# Point mutations in a nanobody designed against a bacterial DUF159 family protein

Target sequence: MCGGVFYRANGKDARVYFPNPKATLPVSRKDGSVILLPWGRRKVQAGALPLGGWARLDSIYAGRWDRWFPVPVKLPVLQFMEKDVEGGTHWFDLTTGKWIQGLVARDQHEQRVYVVTVEPEREDAVHDRWPRILS

Starting nanobody (VHH): EVQLVESGGGLVQPGRSLTLSCAASGFIFSSYAMGWYRQAPGKQRELVAAIYGSTINYADSVKGRFTISRDNAKNSIYLQMNSLRPEDTALYYCAARFFDLDLYSYWGQGTQVTVSS

Predicted structure:
Amino acid sequence: MCGGVFYRANGKDARVYFPNPKATLPVSRKDGSVILLPWGRRKVQAGALPLGGWARLDSIYAGRWDRWFPVPVKLPVLQFMEKDVEGGTHWFDLTTGKWIQGLVARDQHEQRVYVVTVEPEREDAVHDRWPRILS
Amino acid sequence: EVQLVESGGGLVQPGRSLTLSCAASGFIFSSYAMGWYRQAPGKQRELVAAIYGSTINYADSVKGRFTISRDNAKNSIYLQMNSLRPEDTALYYCAARFFDLDLYSYWGQGTQVTVSS
Repeated sequence: MCGGVFYRANGKDARVYFPNPKATLPVSRKDGSVILLPWGRRKVQAGALPLGGWARLDSIYAGRWDRWFPVPVKLPVLQFMEKDVEGGTHWFDLTTGKWIQGLVARDQHEQRVYVVTVEPEREDAVHDRWPRILS
Repeated sequence: EVQLVESGGGLVQPGRSLTLSCAASGFIFSSYAMGWYRQAPGKQRELVAAIYGSTINYADSVKGRFTISRDNAKNSIYLQMNSLRPEDTALYYCAARFFDLDLYSYWGQGTQVTVSS
């Protein structure tokens, strides 16, 4: 699963890992601006939004996210990270014109962003889940 | 214009079976996630079964009793409902779902299923 990203936003470079409770992801807004939203939820964080940092596309289609009013968003990241089964870190570039799809979930108290995931299409994938990449 | 038309509802006794059908038109059928939802009076609409590619999901309350299937050549989905119970009584809706630029759902008008002695 995508455990880290690298992005440039608001004049700053950021390398962000999901286990950090302060982790944020960049989200493109309709007006072209980029905002930072909390990346998912960890067990140490209060709230009712789903634990973890990821949303499976098949779960989204099955309606399992509907109660959190899901909104698809573009995550303008430059790289994402996967760990292999031996704990090795692998960083992957996004080519120009491509972006990771995110899901913004909300309730009456907060909103958080999740990386939308699918089964990998690449033979060099090091994990059985892959971020959904769109053009 | 997108259209989803449900059929096959009716009044049946507990323990009996029904097959619901949904005919789709106005879009590229094979590109959409399809599903069955239901709404009982005074309750919120809930997922019954969904199908996307080879992936199928069922609500816990219908697992083992209901089967969703898809026929891309006929632009149709089906819901085989076995061992029907009074709590399955609801208006059943066919839906097509898309999650790219927005979460968008097309809904049919519904077909009533009533399970009563």

The site on this DUF159 family protein combines helical residues, including Leu57, Asp58, Ile60, Tyr61, Ala62 and Asp66, with strand residues such as Val71, Pro72, Gln101 and Leu103, and loop residues such as Pro70 and Arg132. The starting binder meets it mainly through CDR2 and CDR3. Numbering is sequential along each chain and follows no antibody scheme.

All structures and binding effects are computational predictions, not experimental measurements. Each trial mutates the reference, the best design so far, and is compared with it.

## Trial 1: Tyr52→Asn

Binder Tyr52, in CDR2, rests against target Tyr61. The predictions count Tyr52→Asn as a setback for binding, and it is dropped. The variant cannot be placed on the target with confidence, so any reason is tentative; a short amide may suit this aromatic neighbour poorly.

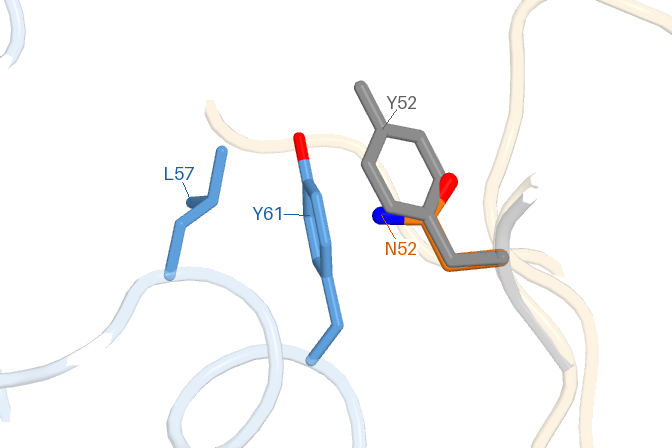
Tyr52→Asn overlaid on the reference pose near target Leu57 and Tyr61, with the old side chain gray, the new one orange and target residues blue. These views use one predicted model apiece and draw its polar contacts as dashes; the description keeps to bonds found in a majority of the models.

## Trial 2: Asp100→Thr

Binder Asp100, in CDR3, forms a salt bridge with target Arg132. The predicted change in binding is negligible, and the reference stands. Thr100 makes a backbone hydrogen bond to target Gln101, while binder Leu101 gains contact with target Trp99 and binder Leu103 leaves target Pro70. The salt bridge appears replaceable.

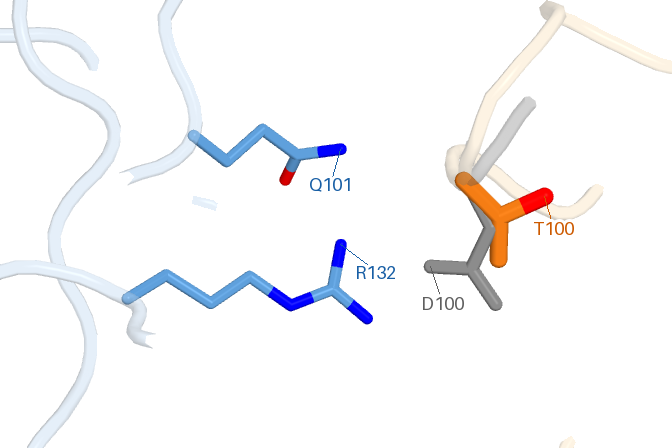
Asp100→Thr with target Gln101 and Arg132.

## Trial 3: Ala33→Leu

Binder Ala33, in CDR1, lies against target Tyr61. Computed against the reference, Ala33→Leu is negative for binding and is discarded. No reliable pose emerges, possibly because there is too little room beside the target ring for a larger side chain.

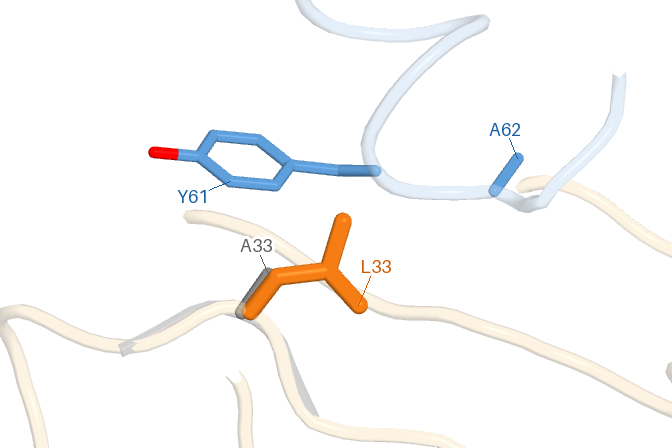
Ala33→Leu overlaid on the reference pose, with target Tyr61 and Ala62.

## Trial 4: Phe98→Tyr

Binder Phe98, in CDR3, only grazes target Tyr61. Introduced into the reference, Phe98→Tyr produces a large gain in predicted binding and is carried forward. Tyr98 touches the same residue just as lightly, while binder Asp100 loses its salt bridge to target Arg132 and binder Leu103 loses target Pro70. These contacts do not explain the benefit of the added hydroxyl.

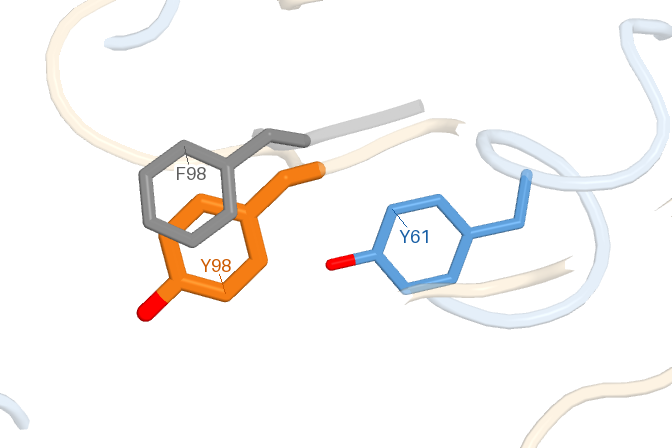
Phe98→Tyr with target Tyr61.

## Trial 5: Tyr52→Leu

In the new reference, binder Tyr52 contacts target Leu57 as well as Tyr61. Tyr52→Leu rates as a major setback for predicted binding, so tyrosine stays. The variant has no dependable pose. Since asparagine also fares badly, the difficulty may lie in the shape of these branched side chains more than in their polarity.

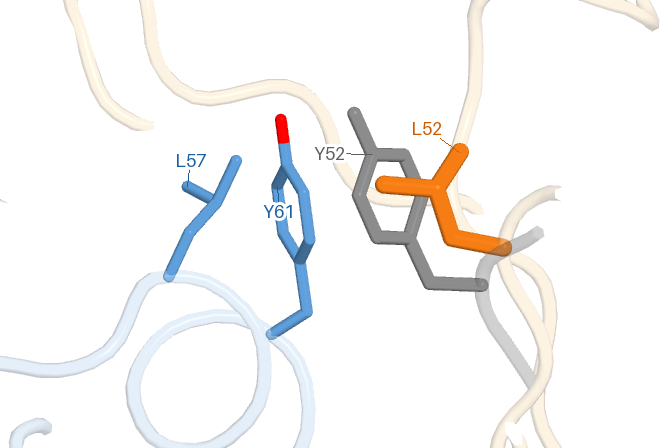
Tyr52→Leu with target Leu57 and Tyr61.

## Trial 6: Arg97→Trp

Binder Arg97, in CDR3, lies along target Tyr61 and forms a salt bridge with target Asp66. The computed change in binding is a large decrease, and the mutation is rejected. The binding mode becomes uncertain. An indole cannot supply the positive charge that pairs with the aspartate, which is a plausible cause.

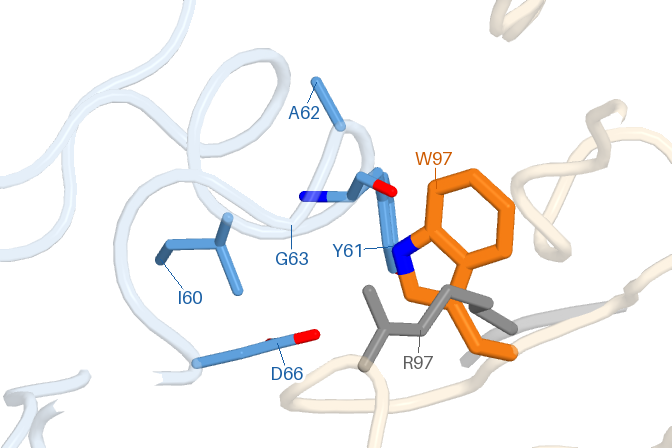
Arg97→Trp overlaid on the reference pose, with target Ile60, Tyr61, Ala62, Gly63 and Asp66.

## Trial 7: Leu103→Phe

Binder Leu103, in CDR3, makes only glancing contact with target Ile60, Asp66, Pro70 and Pro72. Modelled against the reference, Leu103→Phe is positive for binding and is kept alongside Tyr98. Phe103 settles against target Ile60, Tyr61 and Pro70. The larger, flat ring probably covers a nonpolar patch that leucine scarcely reaches.

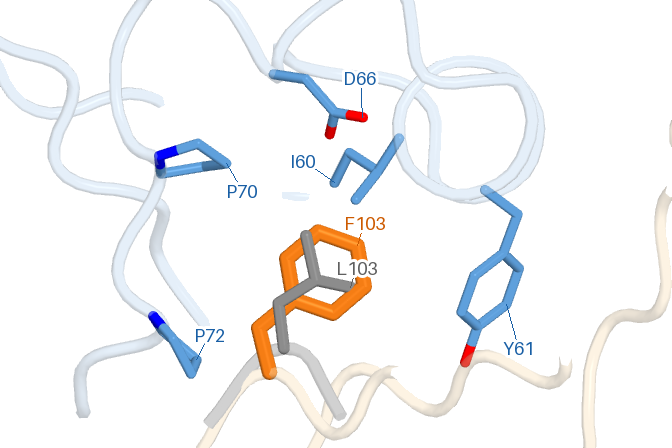
Leu103→Phe with target Ile60, Tyr61, Asp66, Pro70 and Pro72.

## Trial 8: Tyr98→Trp

Binder Tyr98 has just a marginal contact with target Tyr61. Placed in the reference, Tyr98→Trp produces a loss in predicted binding and is not retained. Trp98 is equally peripheral, while binder Phe103 trades target Ile60 for Pro72. The bulkier ring may shift how CDR3 sits.

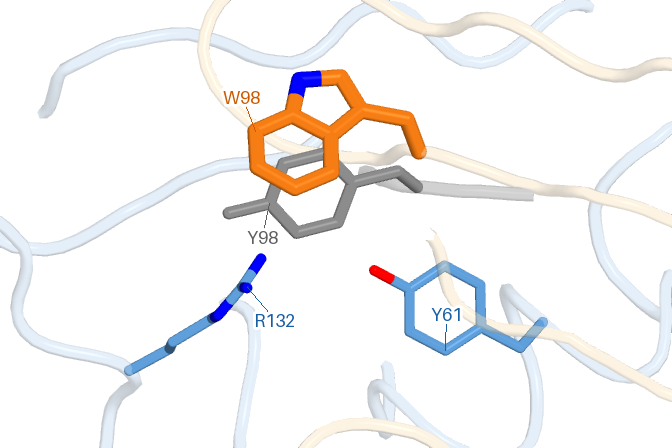
Tyr98→Trp with target Tyr61 and Arg132.

## Trial 9: Arg97→Gly

This mutation removes the binder side chain that touches target Tyr61 and pairs with target Asp66. The predictions mark Arg97→Gly as strongly unfavourable for binding, and arginine remains. No trustworthy pose is found. Both a very large and a minimal replacement now fail, which suggests that the lost salt bridge matters more than size.

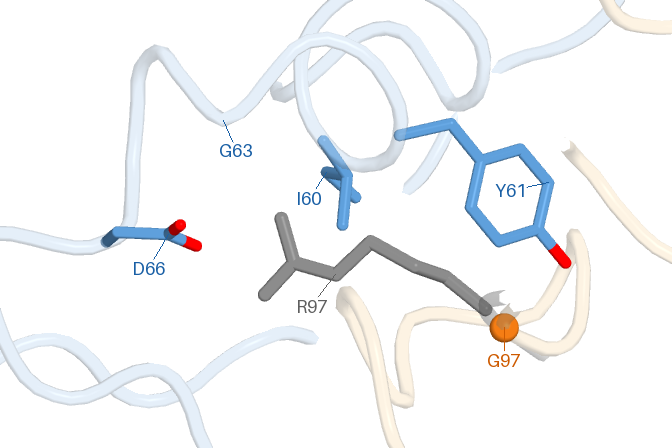
Arg97→Gly overlaid on the reference pose, with target Ile60, Tyr61, Gly63 and Asp66.

## Trial 10: Tyr98→Asn

Binder Tyr98, which brushes target Tyr61, is exchanged for a short polar residue. The predicted change in binding is a steep decrease, and the reference is unchanged. Asn98 still skims that ring. Binder Asp100 regains its salt bridge to target Arg132, and binder Tyr104 meets target Pro70. However, backbone hydrogen bonds from binder Phe99 to target Arg132 and from binder Asp100 to target Gln101 disappear, and binder Tyr52 leaves target Leu57. Position 98 may therefore act by supporting the conformation of its loop.

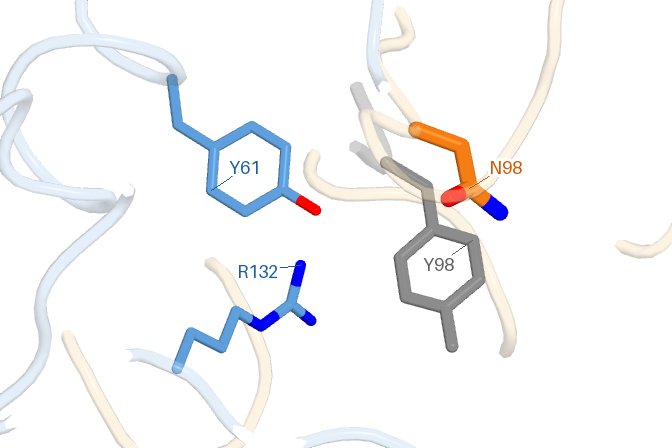
Tyr98→Asn with target Tyr61 and Arg132.

## Trial 11: Tyr98→Arg

Here a long, charged residue replaces binder Tyr98 at the edge of target Tyr61. Computed against the reference, Tyr98→Arg is about flat for binding, so tyrosine is retained. Arg98 makes the same faint contact, and the other contacts hold. One reading of the series is that this position prefers a long side chain with a polar tip, which tyrosine and arginine share.

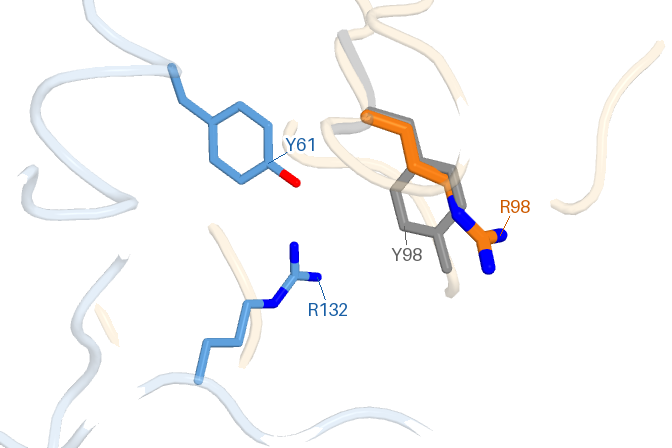
Tyr98→Arg with target Tyr61 and Arg132.

## Trial 12: Asp100→Gln

In this reference, binder Asp100 makes a backbone hydrogen bond to target Gln101. Introducing Asp100→Gln produces essentially no net change in predicted binding, and it is not adopted. Gln100 keeps that bond. Binder Leu101 and Phe103 gain contact with target Trp99 and Pro72, respectively, while binder Tyr52 and Phe99 lose target Leu57, and Phe99 loses a backbone hydrogen bond to target Tyr61. An interaction made through the backbone would explain why position 100 tolerates different side chains.

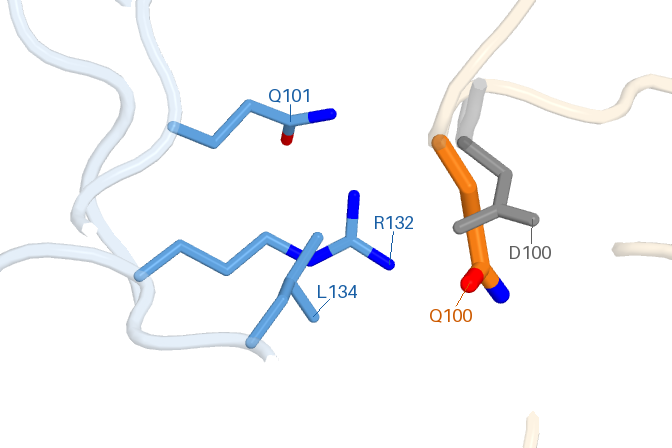
Asp100→Gln with target Gln101, Arg132 and Leu134.

## Trial 13: Ala33→Gly

The methyl group of binder Ala33 sits against target Tyr61. The predictions count Ala33→Gly as an improvement for binding, and it joins Tyr98 and Phe103 in the reference. Gly33 hardly reaches the target, but CDR2 gains hydrogen bonds: binder Thr55 to target Asp58, a backbone bond from binder Ile56 to target Arg64, and binder Asn57 to the backbone of target Ala62. Binder Leu47, Tyr52 and Arg97 lose packing against target Ala62, Leu57 and Tyr61, respectively. Removing the methyl may let CDR2 seat better along the helix, consistent with the poor result for leucine.

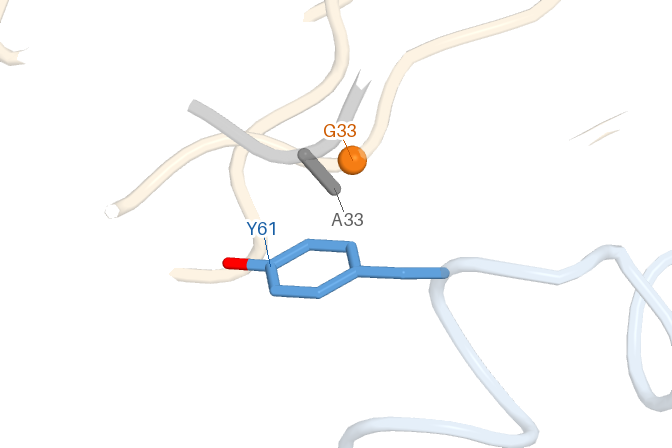
Ala33→Gly with target Tyr61.

## Trial 14: Phe99→Trp

Binder Phe99, in CDR3, nestles among target Leu57, Ile60, Tyr61, Val71, Pro72, Gln101 and Leu103, with backbone hydrogen bonds to target Tyr61, Gln101 and Arg132. The computed change in binding is a large decrease, and phenylalanine stays. The new tryptophan also reaches target Pro70 and Val116, and a different hydrogen bond replaces the backbone one to Gln101. Binder Leu101 gains target Trp99, while binder Phe103 loses target Tyr61. Despite its wider contacts, the indole is probably too large to fit without disturbing the loop.

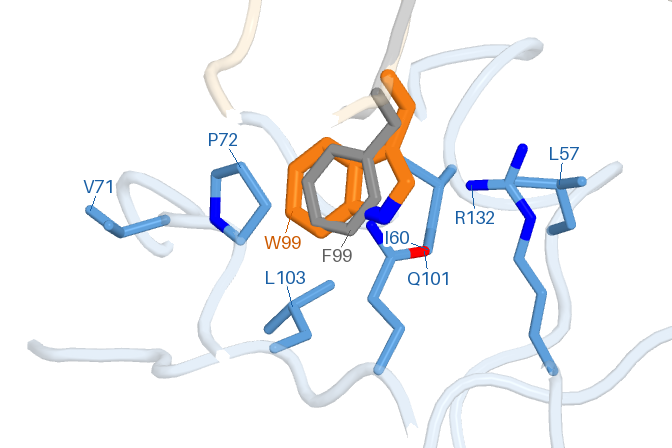
Phe99→Trp with target Leu57, Ile60, Val71, Pro72, Gln101, Leu103 and Arg132.

## Trial 15: Phe103→Glu

Binder Phe103 covers target Ile60, Tyr61 and Pro70. Modelled against the reference, Phe103→Glu is strongly negative for binding and is discarded. The variant yields no convincing pose. A carboxylate is likely a poor match for this nonpolar patch and may also be repelled by nearby target Asp66.

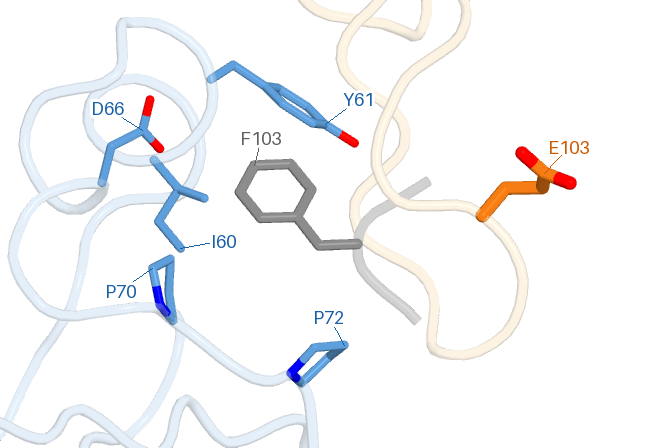
Phe103→Glu overlaid on the reference pose, with target Ile60, Tyr61, Asp66, Pro70 and Pro72.

## Trial 16: Tyr52→Gly

Binder Tyr52 now rests on target Asp58 and Tyr61. Introduced into the reference, Tyr52→Gly leaves predicted binding about the same and is not carried forward. Gly52 only skirts target Asp58, Tyr61 and Ala62, but binder Ser31 gains a backbone hydrogen bond to target Tyr61, and binder Thr55 leans on target Ala62 and Arg64. Glycine may allow compensating contacts that asparagine and leucine obstruct. Those two are tested alongside binder Ala33, however, so the comparison is not clean.

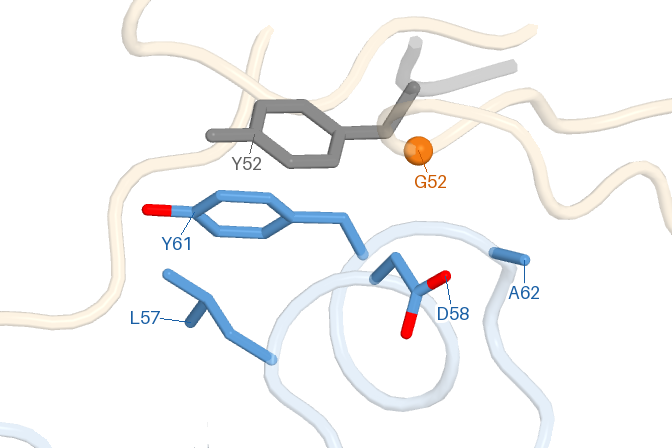
Tyr52→Gly with target Leu57, Asp58, Tyr61 and Ala62.

## Final design: Ala33→Gly/Phe98→Tyr/Leu103→Phe

The best design is the reference set in trial 13. It is predicted to bind far better than the starting nanobody, and its interface is modelled with confidence.

Final sequence: EVQLVESGGGLVQPGRSLTLSCAASGFIFSSYGMGWYRQAPGKQRELVAAIYGSTINYADSVKGRFTISRDNAKNSIYLQMNSLRPEDTALYYCAARYFDLDFYSYWGQGTQVTVSS

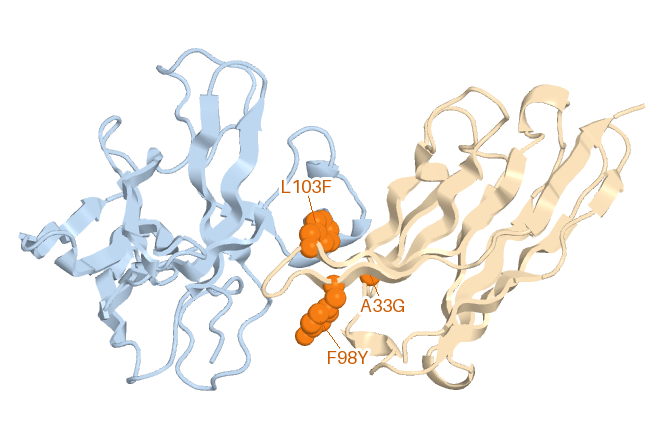
The whole final complex, with the target pale blue, the binder pale orange and Ala33→Gly/Phe98→Tyr/Leu103→Phe shown as orange spheres.

## What the target wants from a binder

The predictions favour an interface carried by three CDR3 side chains. Binder Phe99 fills the largely nonpolar pocket between the target's helix and strands, binder Phe103 covers target Ile60, Tyr61 and Pro70, and binder Arg97 pairs with target Asp66. Binder residues 55 to 57 add hydrogen bonds along the helix when position 33 is glycine.

Binder position 98 matters despite its slight contact, and does best with tyrosine or arginine. Position 100 accepts aspartate, threonine or glutamine. Position 52 suits tyrosine and, at least alongside Gly33, glycine.

On the binder, the predictions disfavour losing the charge at 97, enlarging the ring at 99, placing an acid at 103 and adding bulk at 33. They also weigh against phenylalanine, tryptophan or asparagine at 98, and asparagine or leucine at 52.